A minibinder for bacterial leucyl/phenylalanyl-tRNA--protein transferase

The target was bacterial leucyl/phenylalanyl-tRNA--protein transferase.

Target sequence: MANDRDDPTIYLVNPERRGILPLDGFHIPRSLRKTVRRRPFDIRCNTAFRQVITACADPTPERPRTWLNDGLIELYVELHHAGHAHSVECWQDGRLAGGLYGVSLGGAFFGESMFSYRTDASKVALVDLIGRLLAGHFLLLDTQFVTDHLRRFGALEIARTSYLSRLRRALRAEARFPSQAYPFGEGLVTGAASGSEGGSGNDTAGGGDSASTGSAQLKTQTS

Starting binder: MKYRFFLNLPLFYLPIGDEDVIIEITLDDVSEIFDAIKNSPNLDERLATLKKVYEKNRDRYRR

A model of the two together, with the target as the first chain:
């Protein structure tokens, strides 16, 4: 008989409202732009997918139990090897400091979870993800829900009918996820104009969190 | 304490209307969906697999 840790209940959901992060209207808080410019991490992509998804599932003081079982992890790893799941990784002193993973399908990216072992690592990974999605001609970044820290990036909830319209368009778009070991996020924060959609906000939100109880794959974006 | 996992894939192509629906699926169902992503030649066939998984499990609601 399987225990709860190794056999989580899996649901498909059709929520009335869905979180997105607008790729044409996002915001990068001023202090985070400064952090990205200082290059606190070596950014890698798709070099440690299993480590990233495992770290997202690890227990934290805020979430002492994990429900992402080994079977699900293996399925995501297989999807990654087939080119449909991706990790953005922040490395520091040769150690994995934080990151995120998600699934790409056409021009839609479905953010699954993120984690942060070092201050700001998941946020830096998110900025890098946005840079990659823009360079890859993506149309939709799905966050499932909007957390307080994602709201600082301009994430918002939209109605199901609006979400489905955007999703249908994105799924048919020709997009390619760029996995080069470049810091794509630096292009968003470099230059005299301070890059894209400038603005200011509090940077008090923590790192990412894995999918958990309730509803959202990115509901708990930091640990 | 029990935790739930929500698969974040294009469920919104399912013809289930405007209702919030929570449908329990199995790990084998996830495997079938991921196989469709990997092996199907186009979006329409991938979505047909997702619809099939929904229809197979539609009576397994959770409140």
């Amino acid at each position: 008989m399987a225990n709860d840790r190794d056999d989580p209940t899996i649901y498909l959901v059709n929520p009335e409202r869905r979180g997105i992060l607008p790729l044409d209207g996002f915001h990068i808080p001023r202090s985070l732009r400064k952090t990205v410019r200082r290059r606190p991490f070596d950014i890698r992509c798709n070099t440690a997918f299993r480590q990233v998804i495992t770290a997202c599932a690890d227990p934290t003081p805020e979430r002492p139990r994990t429900w992402l079982n080994d079977g699900l992890i293996e399925l995501y790893v297989e999807l990654h090897h087939a080119g449909h799941a991706h990790s953005v990784e922040c490395w520091q002193d040769g150690r994995l400091a934080g990151g995120l993973y998600g699934v790409s399908l056409g021009g839609a990216f479905f953010g699954e979870s993120m984690f942060s072992y070092r201050t700001d690592a998941s946020k830096v990974a998110l900025v890098d993800l946005i840079g990659r999605l823009l360079a890859g001609h993506f149309l939709l970044l799905d966050t499932q829900f909007v957390t307080d820290h994602l709201r600082r990036f301009g994430a918002l909830e939209i109605a199901r009918t609006s979400y489905l319209s955007r999703l249908r368009r994105a799924l048919r778009a020709e997009a390619r996820f760029p996995s080069q070991a470049y810091p794509f996020g630096e292009g968003l924060v470099t230059g005299a104009a301070s890059g894209s959609e400038g603005g200011s906000g509090n940077d008090t939100a923590g790192g990412g969190d894995s999918a958990s109880t309730g509803s959202a794959q990115l509901k708990t974006q930091t640990s | 304490m029990k935790y739930r996992f929500f698969l974040n894939l294009p469920l919104f192509y399912l013809p289930i209307g405007d209702e919030d629906v929570i449908i329990e699926i199995t790990l084998d169902d996830v495997s079938e969906i991921f196989d469709a992503i990997k092996n199907s030649p186009n979006l329409d066939e991938r979505l047909a697999t997702l619809k099939k998984v929904y229809e197979k499990n539609r009576d397994r609601y959770r409140r």

All structures and effects on binding described here were computed rather than measured.

The first trial made the swaps V30Q and S31T in the binder's second helix, and the result was expected to be a weaker binder. V30 had rested against target I10, L72 and L75, whereas glutamine kept only L75, suggesting that a polar amide suited this greasy patch poorly. T31 met target L75 as serine had. The starting sequence remained the working design.

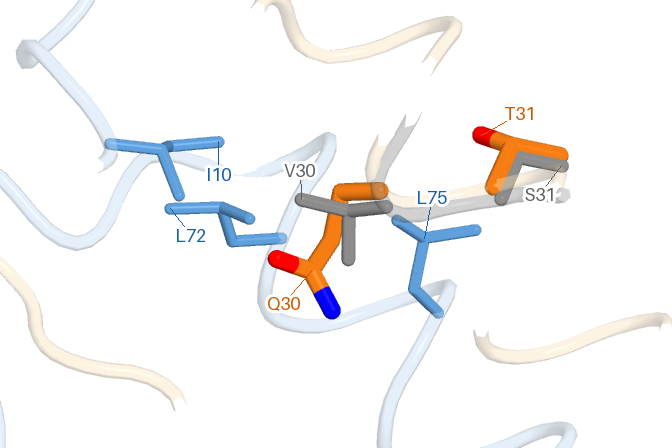
V30Q and S31T beside target I10, L72 and L75, with old side chains gray, new ones orange and target residues blue. Here and below, any dashes link polar atoms that lie close in one sampled model; a bond that most other predictions lack is treated as absent in the text.

With Y3E, E24F and F34Y, the design was expected to be a far weaker binder. Binder Y3 had lain against target R65 and W67, but the variant could not be placed reliably, so its contacts offered no explanation.

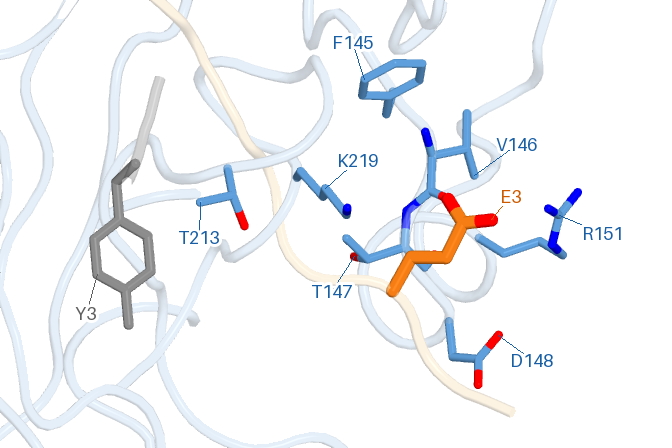
Y3E, overlaid on the earlier pose, near target F145, D148 and R151.

F12L, I23Q and V30A were expected to give a weaker binder. Residue 12 moved from target L167 to target L12, and Q23 preserved its backbone hydrogen bond. Alanine hardly reached the patch V30 had covered, again hinting that this position needed some hydrophobic bulk.

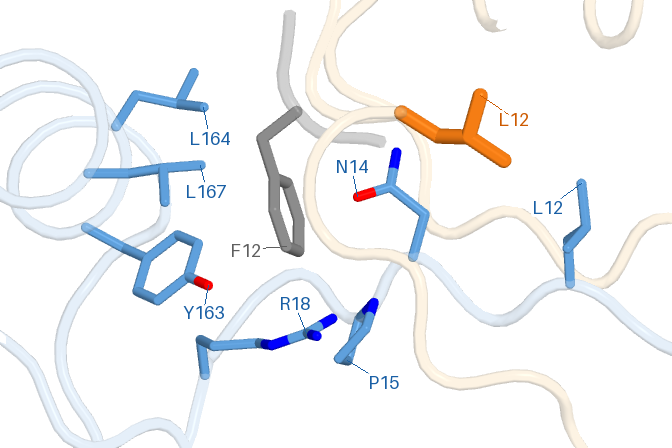
F12L among target L12, Y163 and L167.

The next trial, R4K, F5I and Y13D, left predicted binding about the same. In a shifted pose, K4 stayed against target Y11, while I5 lost the phenyl ring's contacts with target W67 and L68 and traded a backbone bond to T9 for one to V13. Binder residue 13 let go of target R168. Continued strand pairing may have cushioned these losses. The swaps were not kept.

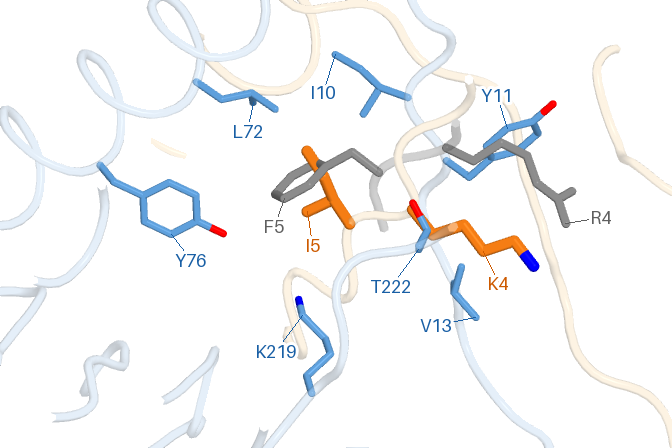
F5I and R4K near target I10, Y11, V13 and L72.

E24S and F34Y were expected to make neither a stronger nor a weaker binder, and were set aside. S24 kept target Y11 but lost T9. Y34 retained the ring's contacts with target L75, Y76 and L79 and added a hydrogen bond to Y76. This tolerance made F34Y an unlikely sole cause of the second trial's decline.

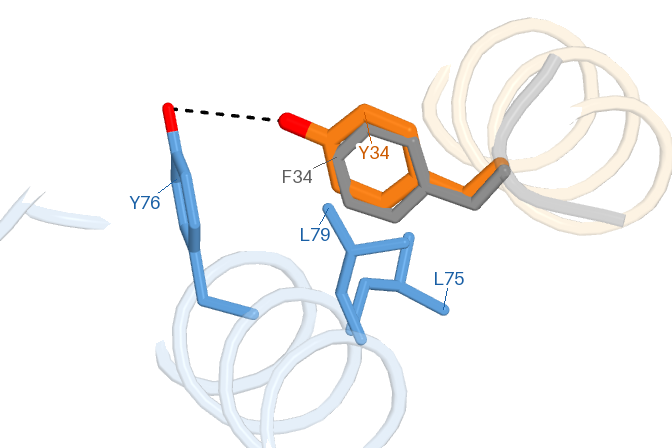
F34Y against target L75, Y76 and L79.

Predicted binding also held level after F6E, N8V and Y13I, leaving the working design unchanged. E6 lost the ring's contact with target Y11, and V8 replaced hydrogen bonds to target R18 and D142 with packing against V13 and R18. Binder I13 reached target N14, Y163 and L164, so new packing may have offset lost polar bonds.

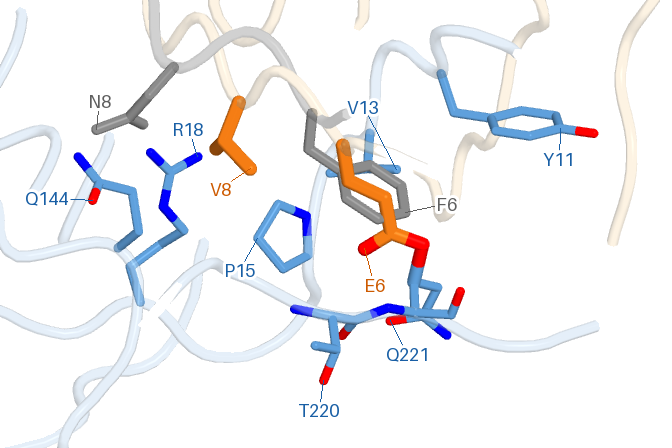
F6E and N8V near target Y11, V13, R18 and Q144.

Y3P with L50M was expected to be a stronger binder and became the working design. Where tyrosine had met target R65 and W67, proline nestled against P8, T66 and W67 and gained a backbone hydrogen bond with T9. Proline restricts the backbone, which may have organized the loop entering the binder's first strand. M50, in the third helix, only grazed target L105, though neither swap was tested alone.

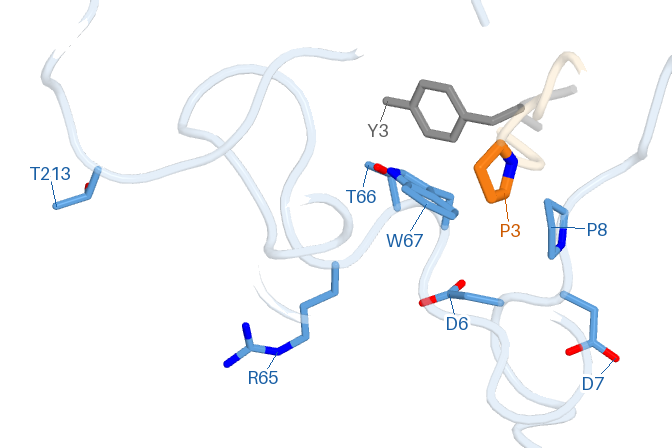
Y3P beside target P8, R65, T66 and W67.

After P3W, P10E and I25G, a much weaker binder was expected. Tryptophan gave up P3's contacts for target Q221. P10 had fitted against target R18, F110, Y163 and L167, a largely hydrophobic site where glutamate found no lasting hold. G25 kept its backbone bond but had no side chain to cover target I10 and L12. Any of these losses could have mattered.

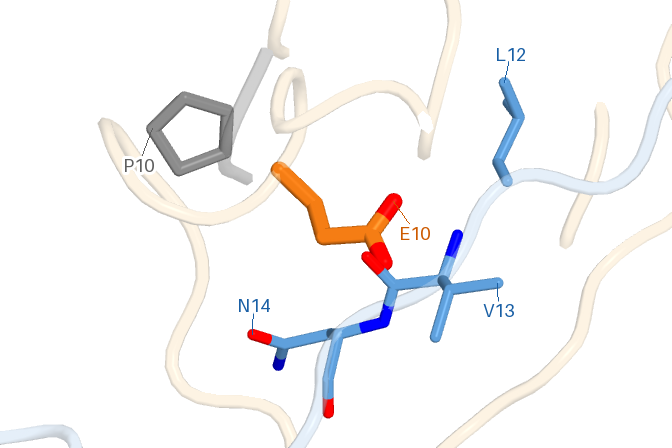
P10E near target L12, V13 and N14, with the old binder overlaid on the new pose.

The pair L9Y and E24T was likewise expected to produce a far weaker binder. L9 had leaned on target F110, but tyrosine only brushed W67 and Q144. The pose moved, and binder P3 lost its bond to target T9. Since T24 kept glutamate's contacts, the bulky ring at position 9 seemed the likelier cause.

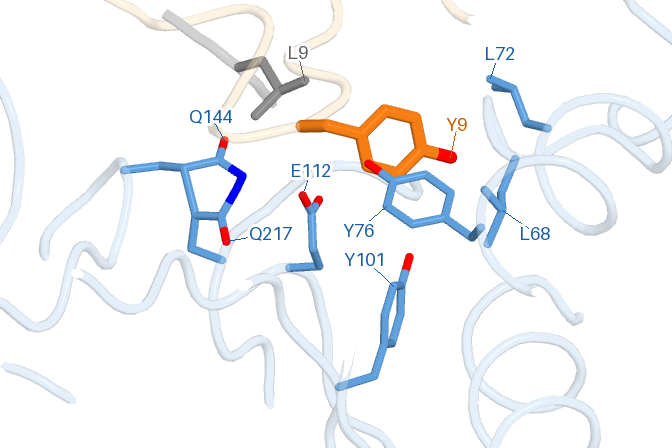
L9Y near target Y76, E112 and Q144, with the old binder overlaid on the new pose.

A variant carrying N8H, E19R and R46Y was expected to be a weaker binder. N8 had hydrogen-bonded to target R18, G111 and E112; histidine bonded only to R18, through its backbone. R19 made a backbone bond to target R160, but binder D20 lost its salt bridge there, possibly reflecting the added positive charge. Y46 settled against target L105.

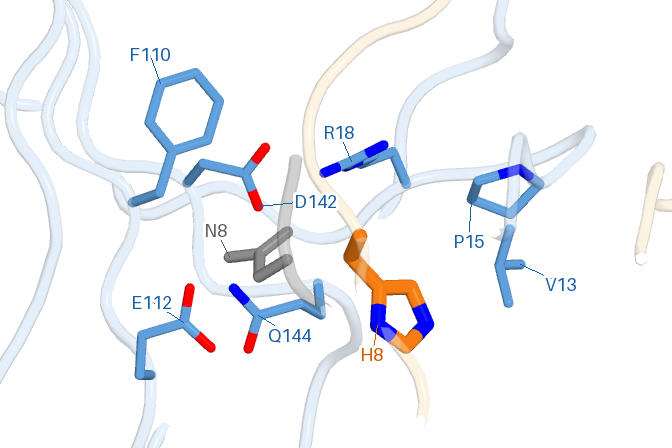
N8H among target R18, E112, D142 and Q144.

F6Y, Y13S and I23L together were expected to give a stronger binder, and all were carried into the working design. Y6 kept target Y11 and V13, added F145, and moved its backbone bond from K219 to Q144. Y13 had scarcely reached target L164, whereas the small, polar serine hydrogen-bonded to N14. L23 matched isoleucine's contacts. The gain plausibly came from positions 6 and 13, but neither was isolated.

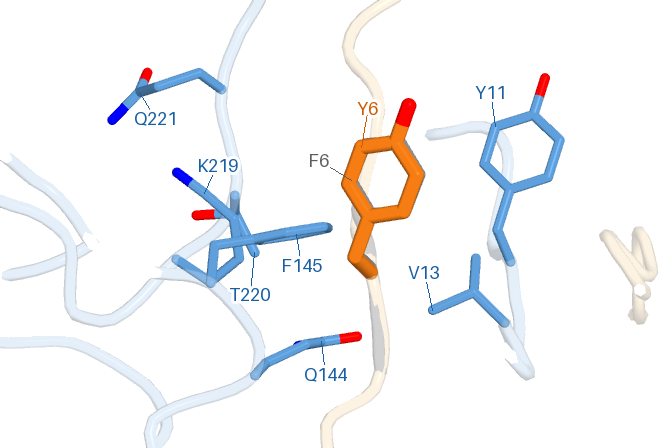
F6Y beside target Y11, V13, Q144 and F145.

V21I and S31R made little difference to predicted binding and were not adopted. Binder residue 21 held target N14 through its backbone, which either side chain allowed, and arginine lay against target L75 as serine had.

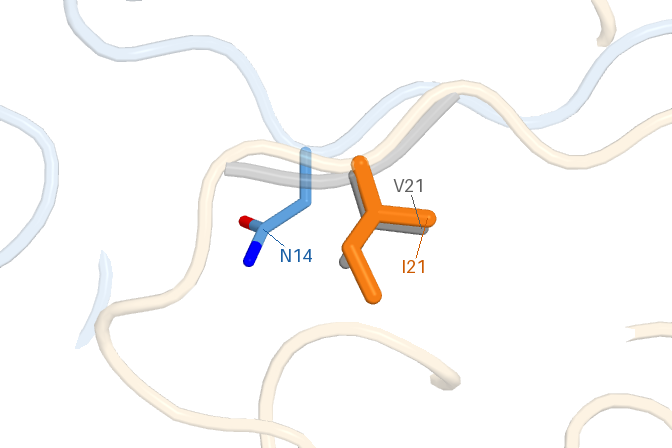
V21I next to target N14.

Combining N8Y, V21I and T26S was expected to yield a far weaker binder. Tyrosine spread over target V13, P15 and K219 but forfeited asparagine's hydrogen bonds to G111, E112 and D142. The other swaps left their own contacts unchanged, pointing to position 8. Because valine had been tolerated there in an earlier combination, ring bulk probably mattered alongside the lost bonds.

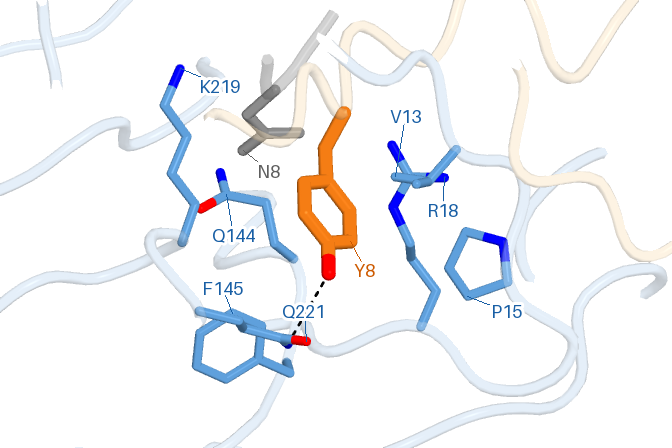
N8Y among target V13, P15, R18 and Q144.

The trial of F5Y, E19L and I22F gave a design expected to be a weaker binder. Y5 gained hydrogen bonds to target Y76 and E112, while L19 and F22 kept their predecessors' contacts. However, binder Y6 lost its bond to target Q144, and binder N8 left target F110. Accommodating the hydroxyl may have cost more than its bonds repaid.

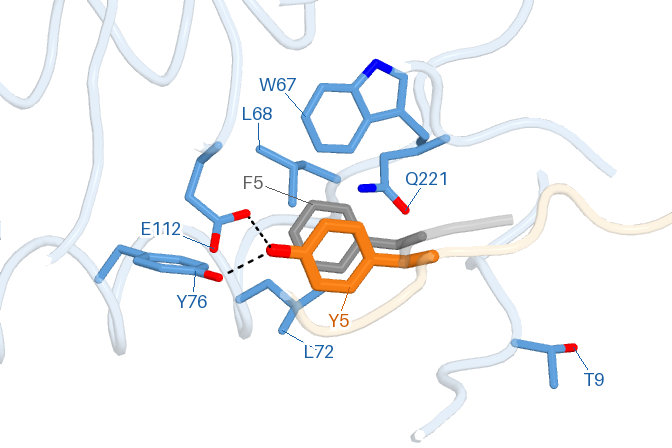
F5Y among target W67, L72, Y76 and E112.

A weaker binder was also expected from I22A, E24P and D28S. In the second strand, alanine lost most of isoleucine's grip on target Y11 and V13. P24 lost target T9, and proline generally suits strands poorly. D28 had only skimmed target M1, so the strand swaps seemed more consequential.

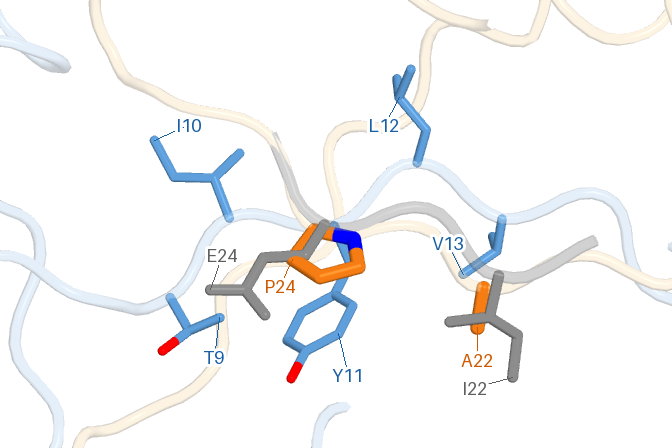
E24P and I22A along target T9, Y11 and V13.

With K2H, P3H and I25Y, the design was expected to be a much weaker binder. The histidines surrendered the loop's contacts with target D7, P8, T9, T66 and W67. The pose changed, and binder F5 came away from target W67, Y76 and E112. Y25 retained isoleucine's contacts, which suggested that the loop was responsible, although the larger ring could have contributed.

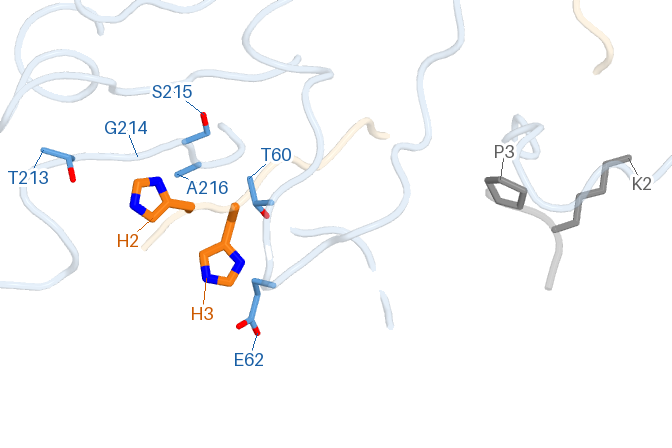
P3H and K2H near target T60, E62 and T213, with the old binder overlaid on the new pose.

The best design therefore carried Y3P, F6Y, Y13S, I23L and L50M. Its interface was confidently predicted, and it was expected to be a far stronger binder than the start.

Final binder: MKPRFYLNLPLFSLPIGDEDVILEITLDDVSEIFDAIKNSPNLDERLATMKKVYEKNRDRYRR

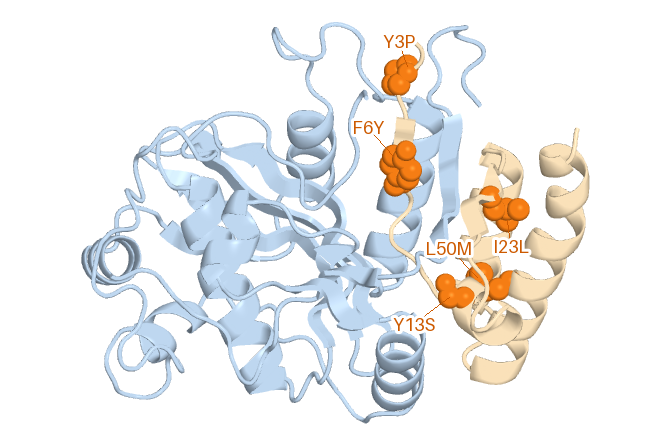
The final complex, with the target pale blue, the binder pale orange and side chains that differ from the start as orange spheres.

The predictions favored a binder whose two strands paired with the target backbone from T9 to N14. They preferred proline at binder position 3, against target P8 and W67, followed by phenylalanine at 5, tyrosine at 6 and a compact hydrogen-bonding asparagine at 8. Binder L9 and P10 supplied nonpolar cover for target F110, and serine at 13 bonded to target N14. Hydrophobic side chains at binder positions 22, 25, 30 and 34 covered the target's strand and the helix around L75, flanked by salt bridges from binder D20 to target R160 and binder K38 to target E78.

The predictions disfavored designs that replaced P3, put aromatic rings at 8 or 9, placed a charge at 10, added a hydroxyl at 5, or removed hydrophobic bulk at 22, 25 or 30. Because swaps always came in groups, each of these preferences remained an inference.